# Changes to a minibinder against an SPP1 family head-tail adaptor

The target was an SPP1 family predicted phage head-tail adaptor from Bacillaceae.

Target sequence: MRYNDVIYLMSQSVTYDEYKNPITTTEERKVYANQMRVTTSERYEAANHGLKPSKRFEIYTFEYNGQSKLKHETVVYNITDVDERGEKIQLTCEKDVGS

Starting binder, 85 residues: SHNLEEIRELTIEVLALLAASPSLAPVRRRLIRYIRMIIDTIGQIIEIISEGGDSPADKEHIDYWFEAIKRALRAIIRIIRRNNQ

Here is the predicted structure of the unmutated complex.
Amino acid sequence: MRYNDVIYLMSQSVTYDEYKNPITTTEERKVYANQMRVTTSERYEAANHGLKPSKRFEIYTFEYNGQSKLKHETVVYNITDVDERGEKIQLTCEKDVGS
Amino acid sequence: SHNLEEIRELTIEVLALLAASPSLAPVRRRLIRYIRMIIDTIGQIIEIISEGGDSPADKEHIDYWFEAIKRALRAIIRIIRRNNQ
């Protein structure tokens, strides 16, 4: 079955209260995704060179609004590449060491 | 699922009509992308139902796809209305 993986696209917005104080809201939106295969070559290169773990997800293009981070299985990743392929988009991401 | 298969087939027919319409040429590529998404998501719903579809997680997954279809339909209507102006 495709699109069984769950990710949360993370975005941040700022609003102001009646006293003009900034209110920062971090929004997470649940998106069903298809986790793409990372090639055996890519896995060996990452492991042998100590590179950060990467994952690749396919979602519908309609779901993506330019977010820079996503969460998968409680781990936060930085989105490093966005490859739009018509009605579907592939997100490549790396574990966010700062979270 | 017989009703969803019929809706899927009707949506495929709509895709063919949109592809052939000269008046929609300026927006055709965008419309086709939304229509293909709808066809695919109906297929996802059919697959979940064919495997039981009874758990709370399955129902949430189905609801997600129905919401996605509604968003796509609203986008299609907006695009067509603007093209007709």

The target site combined an aromatic patch (Y3, Y32, Y60, F62) with charged residues including R2, K30, E63 and E87. The binder faced it with helices 2 and 3. All structures and binding effects here are model predictions, and experiments might show something different.

## Trial 1: M37->F and H61->S

Binder M37, in helix 2, rested against target Y60 and F62. H61, in helix 3, touched target Y32 and hydrogen-bonded to the Y3 backbone. With phenylalanine and serine there, the design ranked far worse and was dropped. No reliable pose emerged; serine may have been too short to reach that backbone.

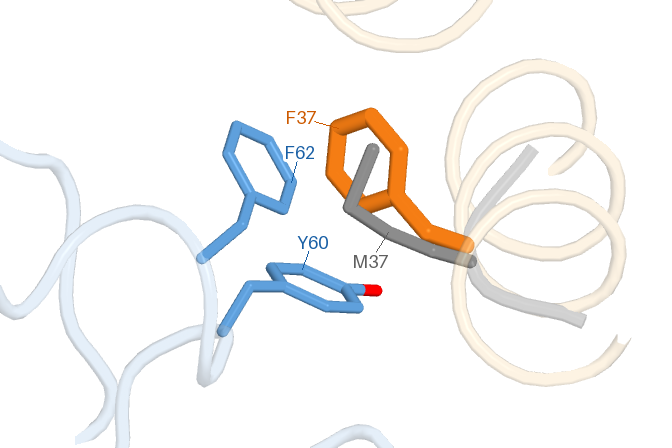
M37->F beside target Y60 and F62, with the old side chain gray, the new one orange and target residues blue. Each close-up shows one of several predicted models, with close polar atoms joined by dashes; the discussion ignores those that don't recur across predictions.

## Trial 2: I48->L and Y64->Q

Binder I48 (helix 2) had no steady partner, while Y64 (helix 3) lay against target V31 and Y32, hydrogen-bonding to E63 and the Y32 backbone. The calculation strongly disfavored the pair. The binder's placement became uncertain, possibly through loss of the ring.

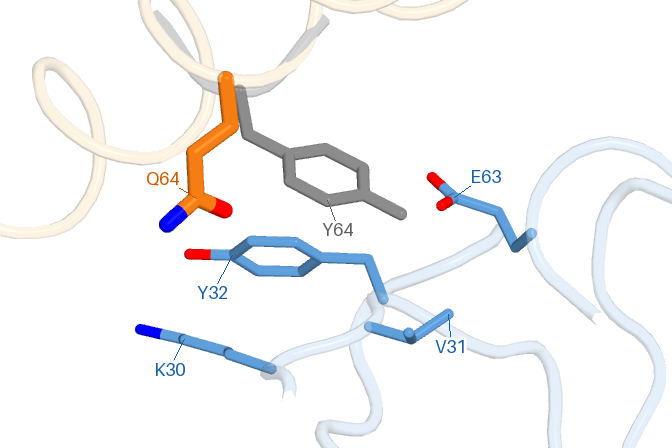
Y64->Q laid onto the parent's pose, near target K30, V31, Y32 and E63.

## Trial 3: D40->S and H61->Q

Binder D40 (helix 2) touched target Y60 and formed a salt bridge with K88, but sat near the like-charged E87. Binder H61 met target Y3 and Y32. The variant was far superior by the score and became the parent sequence.

S40 still touched target Y60. Q61 kept histidine's contacts and added a hydrogen bond to target R2, while binder Q44 gained contacts with R2 and Y60. Relief of charge repulsion and the added bonding could both have helped.

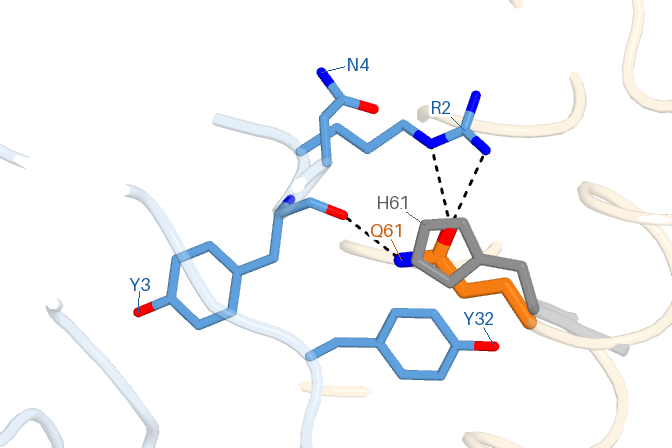
H61->Q with target R2, Y3, N4 and Y32.

## Trial 4: M37->F and Q61->E

Binder M37 now touched target F62, and Q61 linked target R2 and Y3. The modelled interaction got much weaker with these changes. F37 added contact with target Y60, and E61 formed a salt bridge with R2 but lost the Y3 backbone bond. That loss may have mattered, since glutamate lacks glutamine's hydrogen-bond donor.

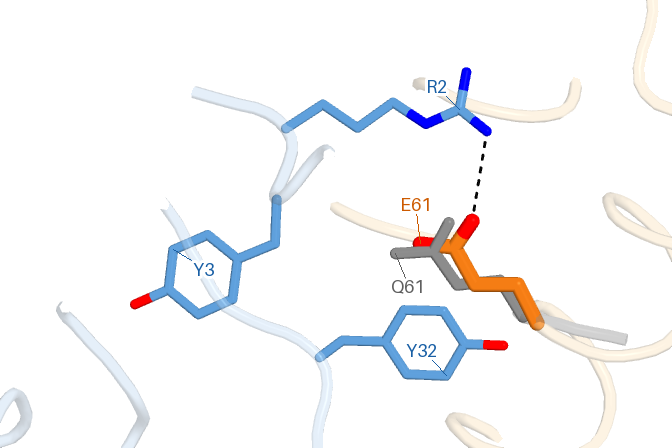
Q61->E with target R2, Y3 and Y32.

## Trial 5: M37->Y and Y64->H

Binder M37 met target F62; Y64 leaned on target Y32 and bonded to E63 and the K30 backbone. The ranking was essentially unchanged, and the parent sequence stayed. Y37 reached target Y60 and F62, while H64 retained Y32 contact and the E63 bond, suggesting that another polar ring could stand in for tyrosine.

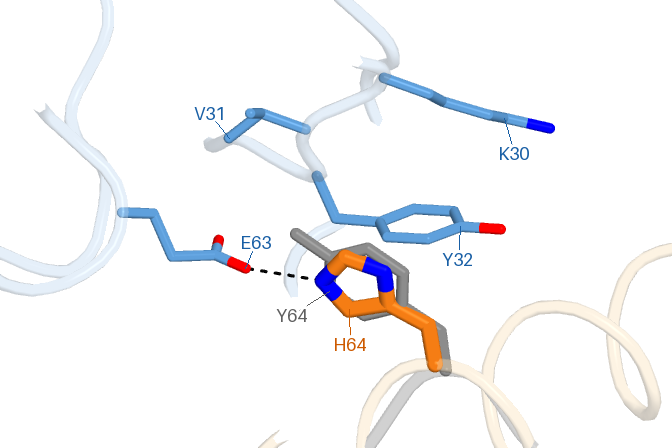
Y64->H with target K30, V31, Y32 and E63.

## Trial 6: S40->W and W65->L

Binder S40 touched target Y60, and W65 (helix 3) nestled against target Y3, Y32 and Y60. This combination ranked far worse. It gave no dependable pose; crowding at position 40 and lost aromatic surface at 65 were both plausible causes.

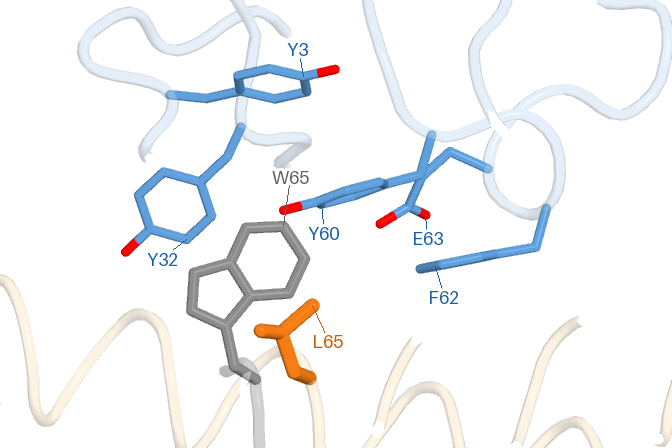
W65->L with target Y3, Y32, Y60, F62 and E63.

## Trial 7: D58->Q and W65->A

Binder D58 (helix 3) formed a salt bridge with target R2, and W65 covered the target's tyrosine cluster. The result was far inferior by the score. The binder could not be placed reliably. Alanine probably left those tyrosines uncovered, though removing the charge may also have hurt.

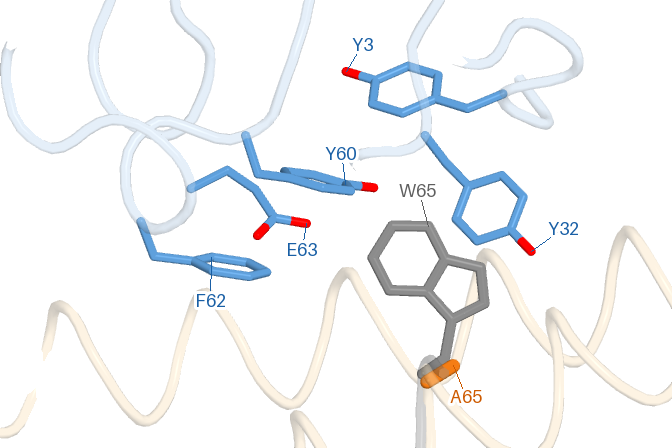
W65->A laid onto the parent's pose, near target Y3, Y32, Y60, F62 and E63.

## Trial 8: Q61->H and A75->E

Binder Q61 bonded to target R2 and Y3, whereas A75 (helix 3) had no steady contact. The variant was heavily disfavored by the calculation. E75 found no partner, and H61 kept the Y3 bond without the one to R2. This hinted that glutamine had contributed in trial 3, although E75 could have acted indirectly.

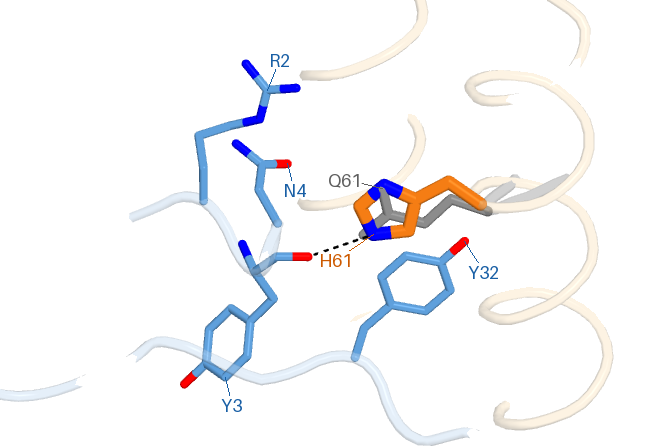
Q61->H with target R2, Y3, N4 and Y32.

## Trial 9: Q44->N and E60->T

Binder Q44 (helix 2) hydrogen-bonded to target Y60 and the backbone of M1 and Y3. Binder E60 (helix 3) paired with target K30. Shortening both made the modelled interaction much weaker. N44 kept the Y60 bond but neither backbone bond, and T60 only grazed target Y32. Lost reach, the lost salt bridge or both could explain it.

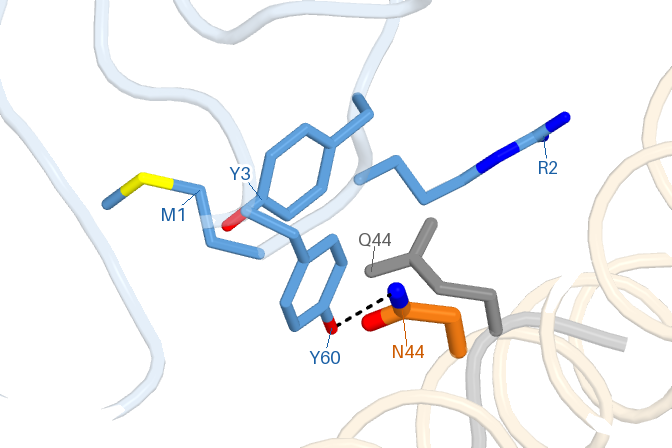
Q44->N with target M1, R2, Y3 and Y60.

## Trial 10: L24->S and T41->V

Binder L24, in a loop, made no steady contact, and T41 (helix 2) touched target F62. The design ranked about level and was not kept. S24 stayed off the target, and V41 met Y60 instead. Polar contacts gained and lost elsewhere may have balanced out.

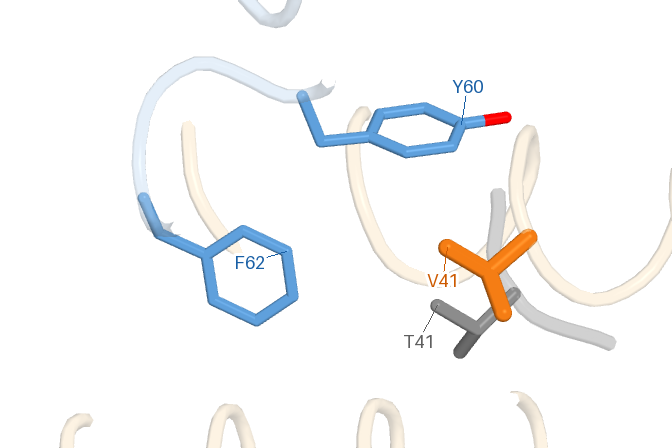
T41->V with target Y60 and F62.

## Trial 11: E60->I and Y64->E

Binder E60 paired with target K30, while Y64 engaged K30, Y32 and E63. By the score, their replacement was far inferior. No trustworthy pose resulted. Likely liabilities were the missing salt bridge, the missing ring and a new negative charge near target E63.

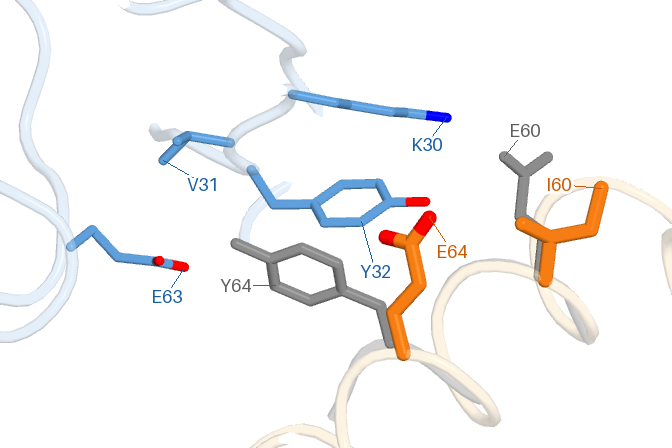
Y64->E and E60->I laid onto the parent's pose, near target K30, V31, Y32 and E63.

## Trial 12: A20->G and Q44->L

Binder A20 (helix 1) lacked steady contacts; Q44 bonded to target M1, Y3 and Y60. The pair ranked much worse. L44 touched target Y3 and Y60 without hydrogen bonds, and binder Q61 lost its bond to R2. The amide again seemed important, though glycine, still off the target, might have destabilized helix 1.

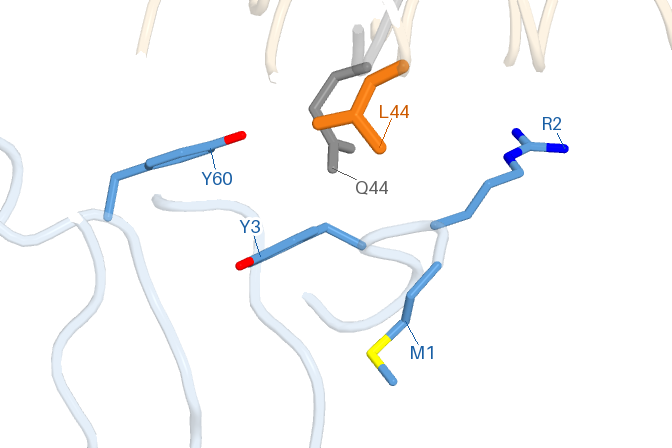
Q44->L with target M1, R2, Y3 and Y60.

## Trial 13: Q44->E and W65->Y

Binder Q44 held the target's N-terminal backbone, and W65 its tyrosine cluster. The calculation disfavored these changes by a wide margin. Without a credible pose, contacts could not explain why, but glutamate removed a hydrogen-bond donor and tyrosine offered a smaller ring.

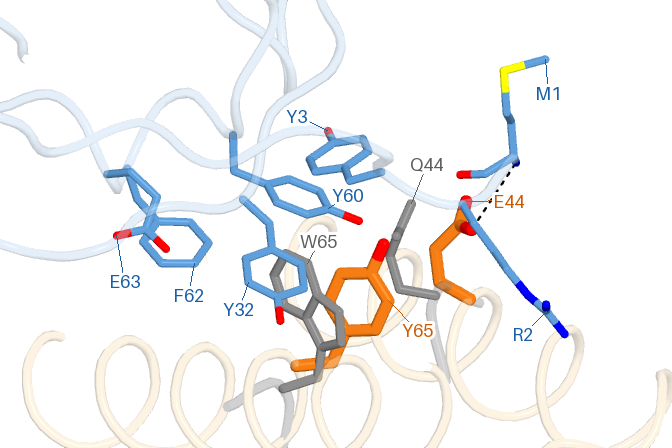
Q44->E and W65->Y with target M1, R2, Y3, Y32, Y60, F62 and E63.

## Trial 14: T41->I and A72->L

Binder T41 touched target F62, and A72 (helix 3) had no steady partner. The modelled interaction got stronger, and this variant became the parent sequence. I41 spanned target Y60 and F62, L72 reached F62, and binder S40 gained a hydrogen bond to Y60. Fuller hydrophobic coverage of these rings was the likely benefit, though neither change was tested alone.

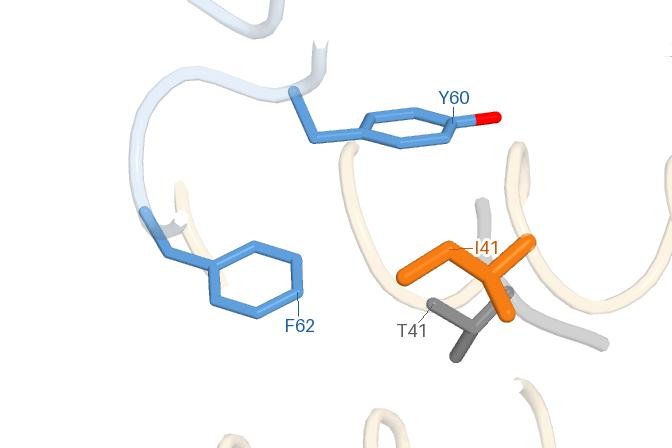
T41->I with target Y60 and F62.

## Trial 15: E47->V and Y64->L

Binder E47 (helix 2) touched target M1 and bonded to the R2 backbone; Y64 touched target Y32 and bonded to E63. The variant ranked worse than the new parent sequence. V47 and L64 still touched R2 and Y32, respectively, so the missing hydrogen bonds were a plausible cost.

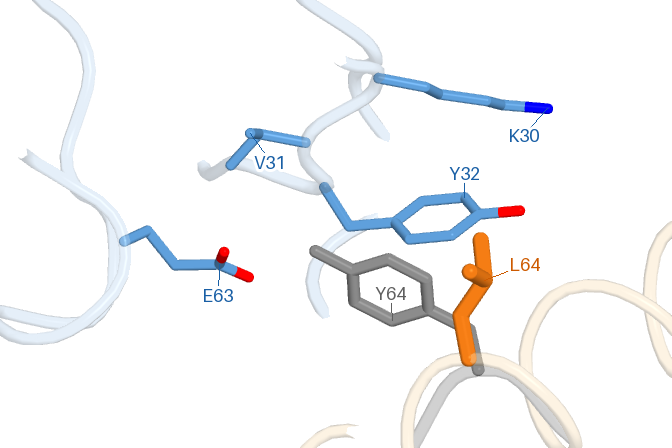
Y64->L with target K30, V31, Y32 and E63.

## Trial 16: E51->W and Q61->W

Target R2 formed a salt bridge with binder E51 (helix 2) and a hydrogen bond with binder Q61. The double tryptophan proved far inferior by the score. W51 lay against R2, and W61 touched target Y3, N4 and Y32, keeping the Y3 backbone bond. Added bulk apparently could not replace the polar links to R2.

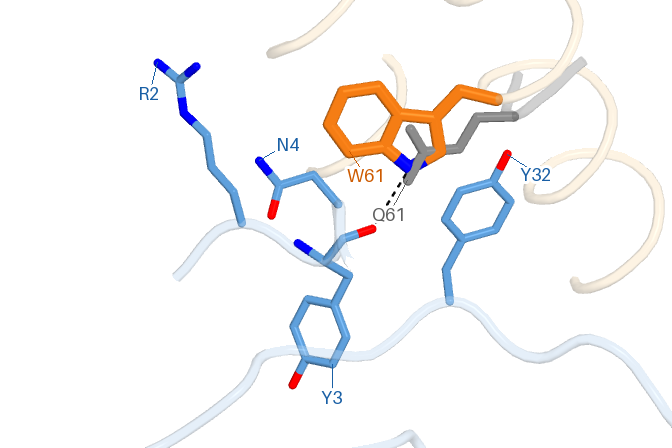
Q61->W with target R2, Y3, N4 and Y32.

## Trial 17: R36->K and E51->M

In helix 2, binder R36 and E51 formed salt bridges with target E87 and R2, respectively. The calculation showed no clear preference, so the parent sequence was retained. K36 only touched E87, and M51 had no steady contact, suggesting that both bridges were dispensable.

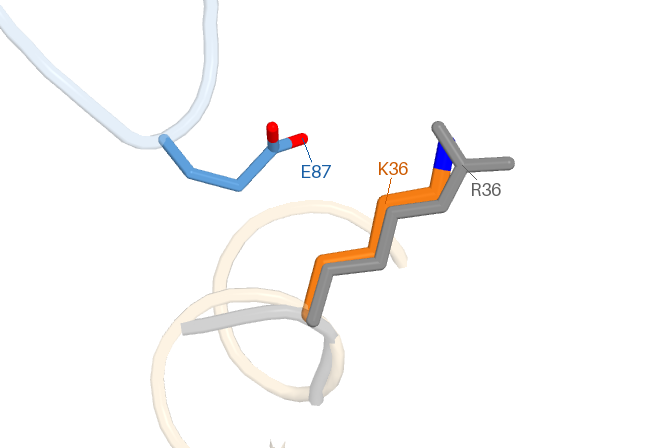
R36->K with target E87.

## Trial 18: I41->V and Q61->E

Binder I41 covered target Y60 and F62, and Q61 linked target R2 and Y3. This variant was inferior by the score. V41 still touched both rings, while E61 paired with R2 and again lost the Y3 backbone bond. That loss or valine's smaller surface may have been responsible.

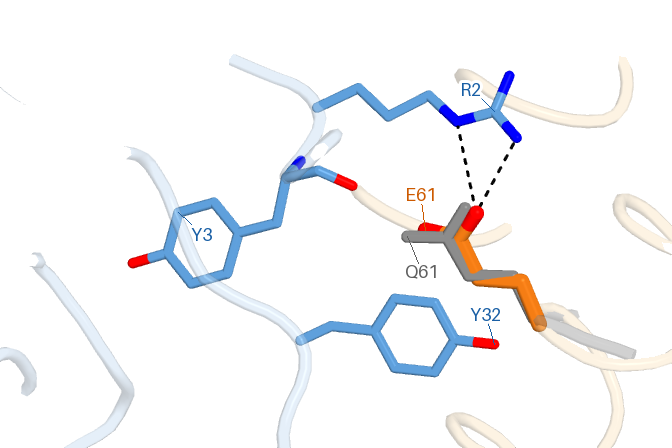
Q61->E beside target R2, Y3 and Y32.

## The final design

The best design came from trial 14. It carried D40->S, T41->I, H61->Q and A72->L, and ranked far better than the start.

Final sequence: SHNLEEIRELTIEVLALLAASPSLAPVRRRLIRYIRMIISIIGQIIEIISEGGDSPADKEQIDYWFEAIKRLLRAIIRIIRRNNQ

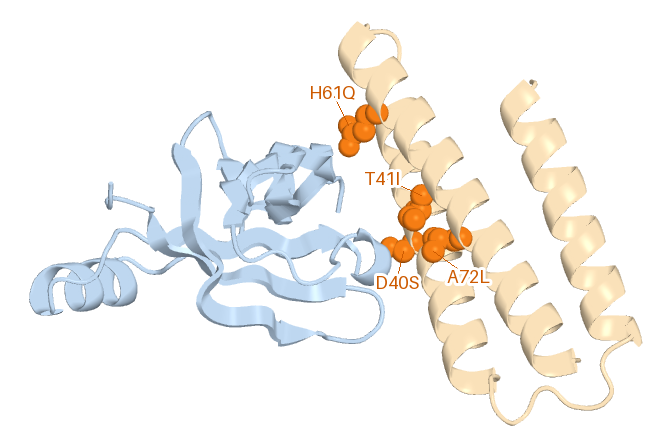
The final complex, with the target pale blue, the binder pale orange and side chains that differ from the start as orange spheres.

## What this target wants from a binder

Because changes came in pairs, preferences at single positions remained inferences. The predictions favored covering the target's aromatic patch: binder W65 against Y3, Y32 and Y60, and aliphatic I41 and L72 around F62. A hydrogen-bonding ring suited binder position 64, beside target Y32 and E63, and small, neutral serine suited position 40.

At the target's N terminus, the predictions favored glutamines at binder positions 44 and 61, which together bonded to both the backbone and R2. The best design also kept acidic D58 and E60 opposite target R2 and K30, whereas binder positions 24, 36 and 51 appeared more tolerant.

The calculation disfavored variants that shrank W65, replaced either glutamine or removed the ring at 64. An acidic side chain facing target E63 or E87 also looked best avoided.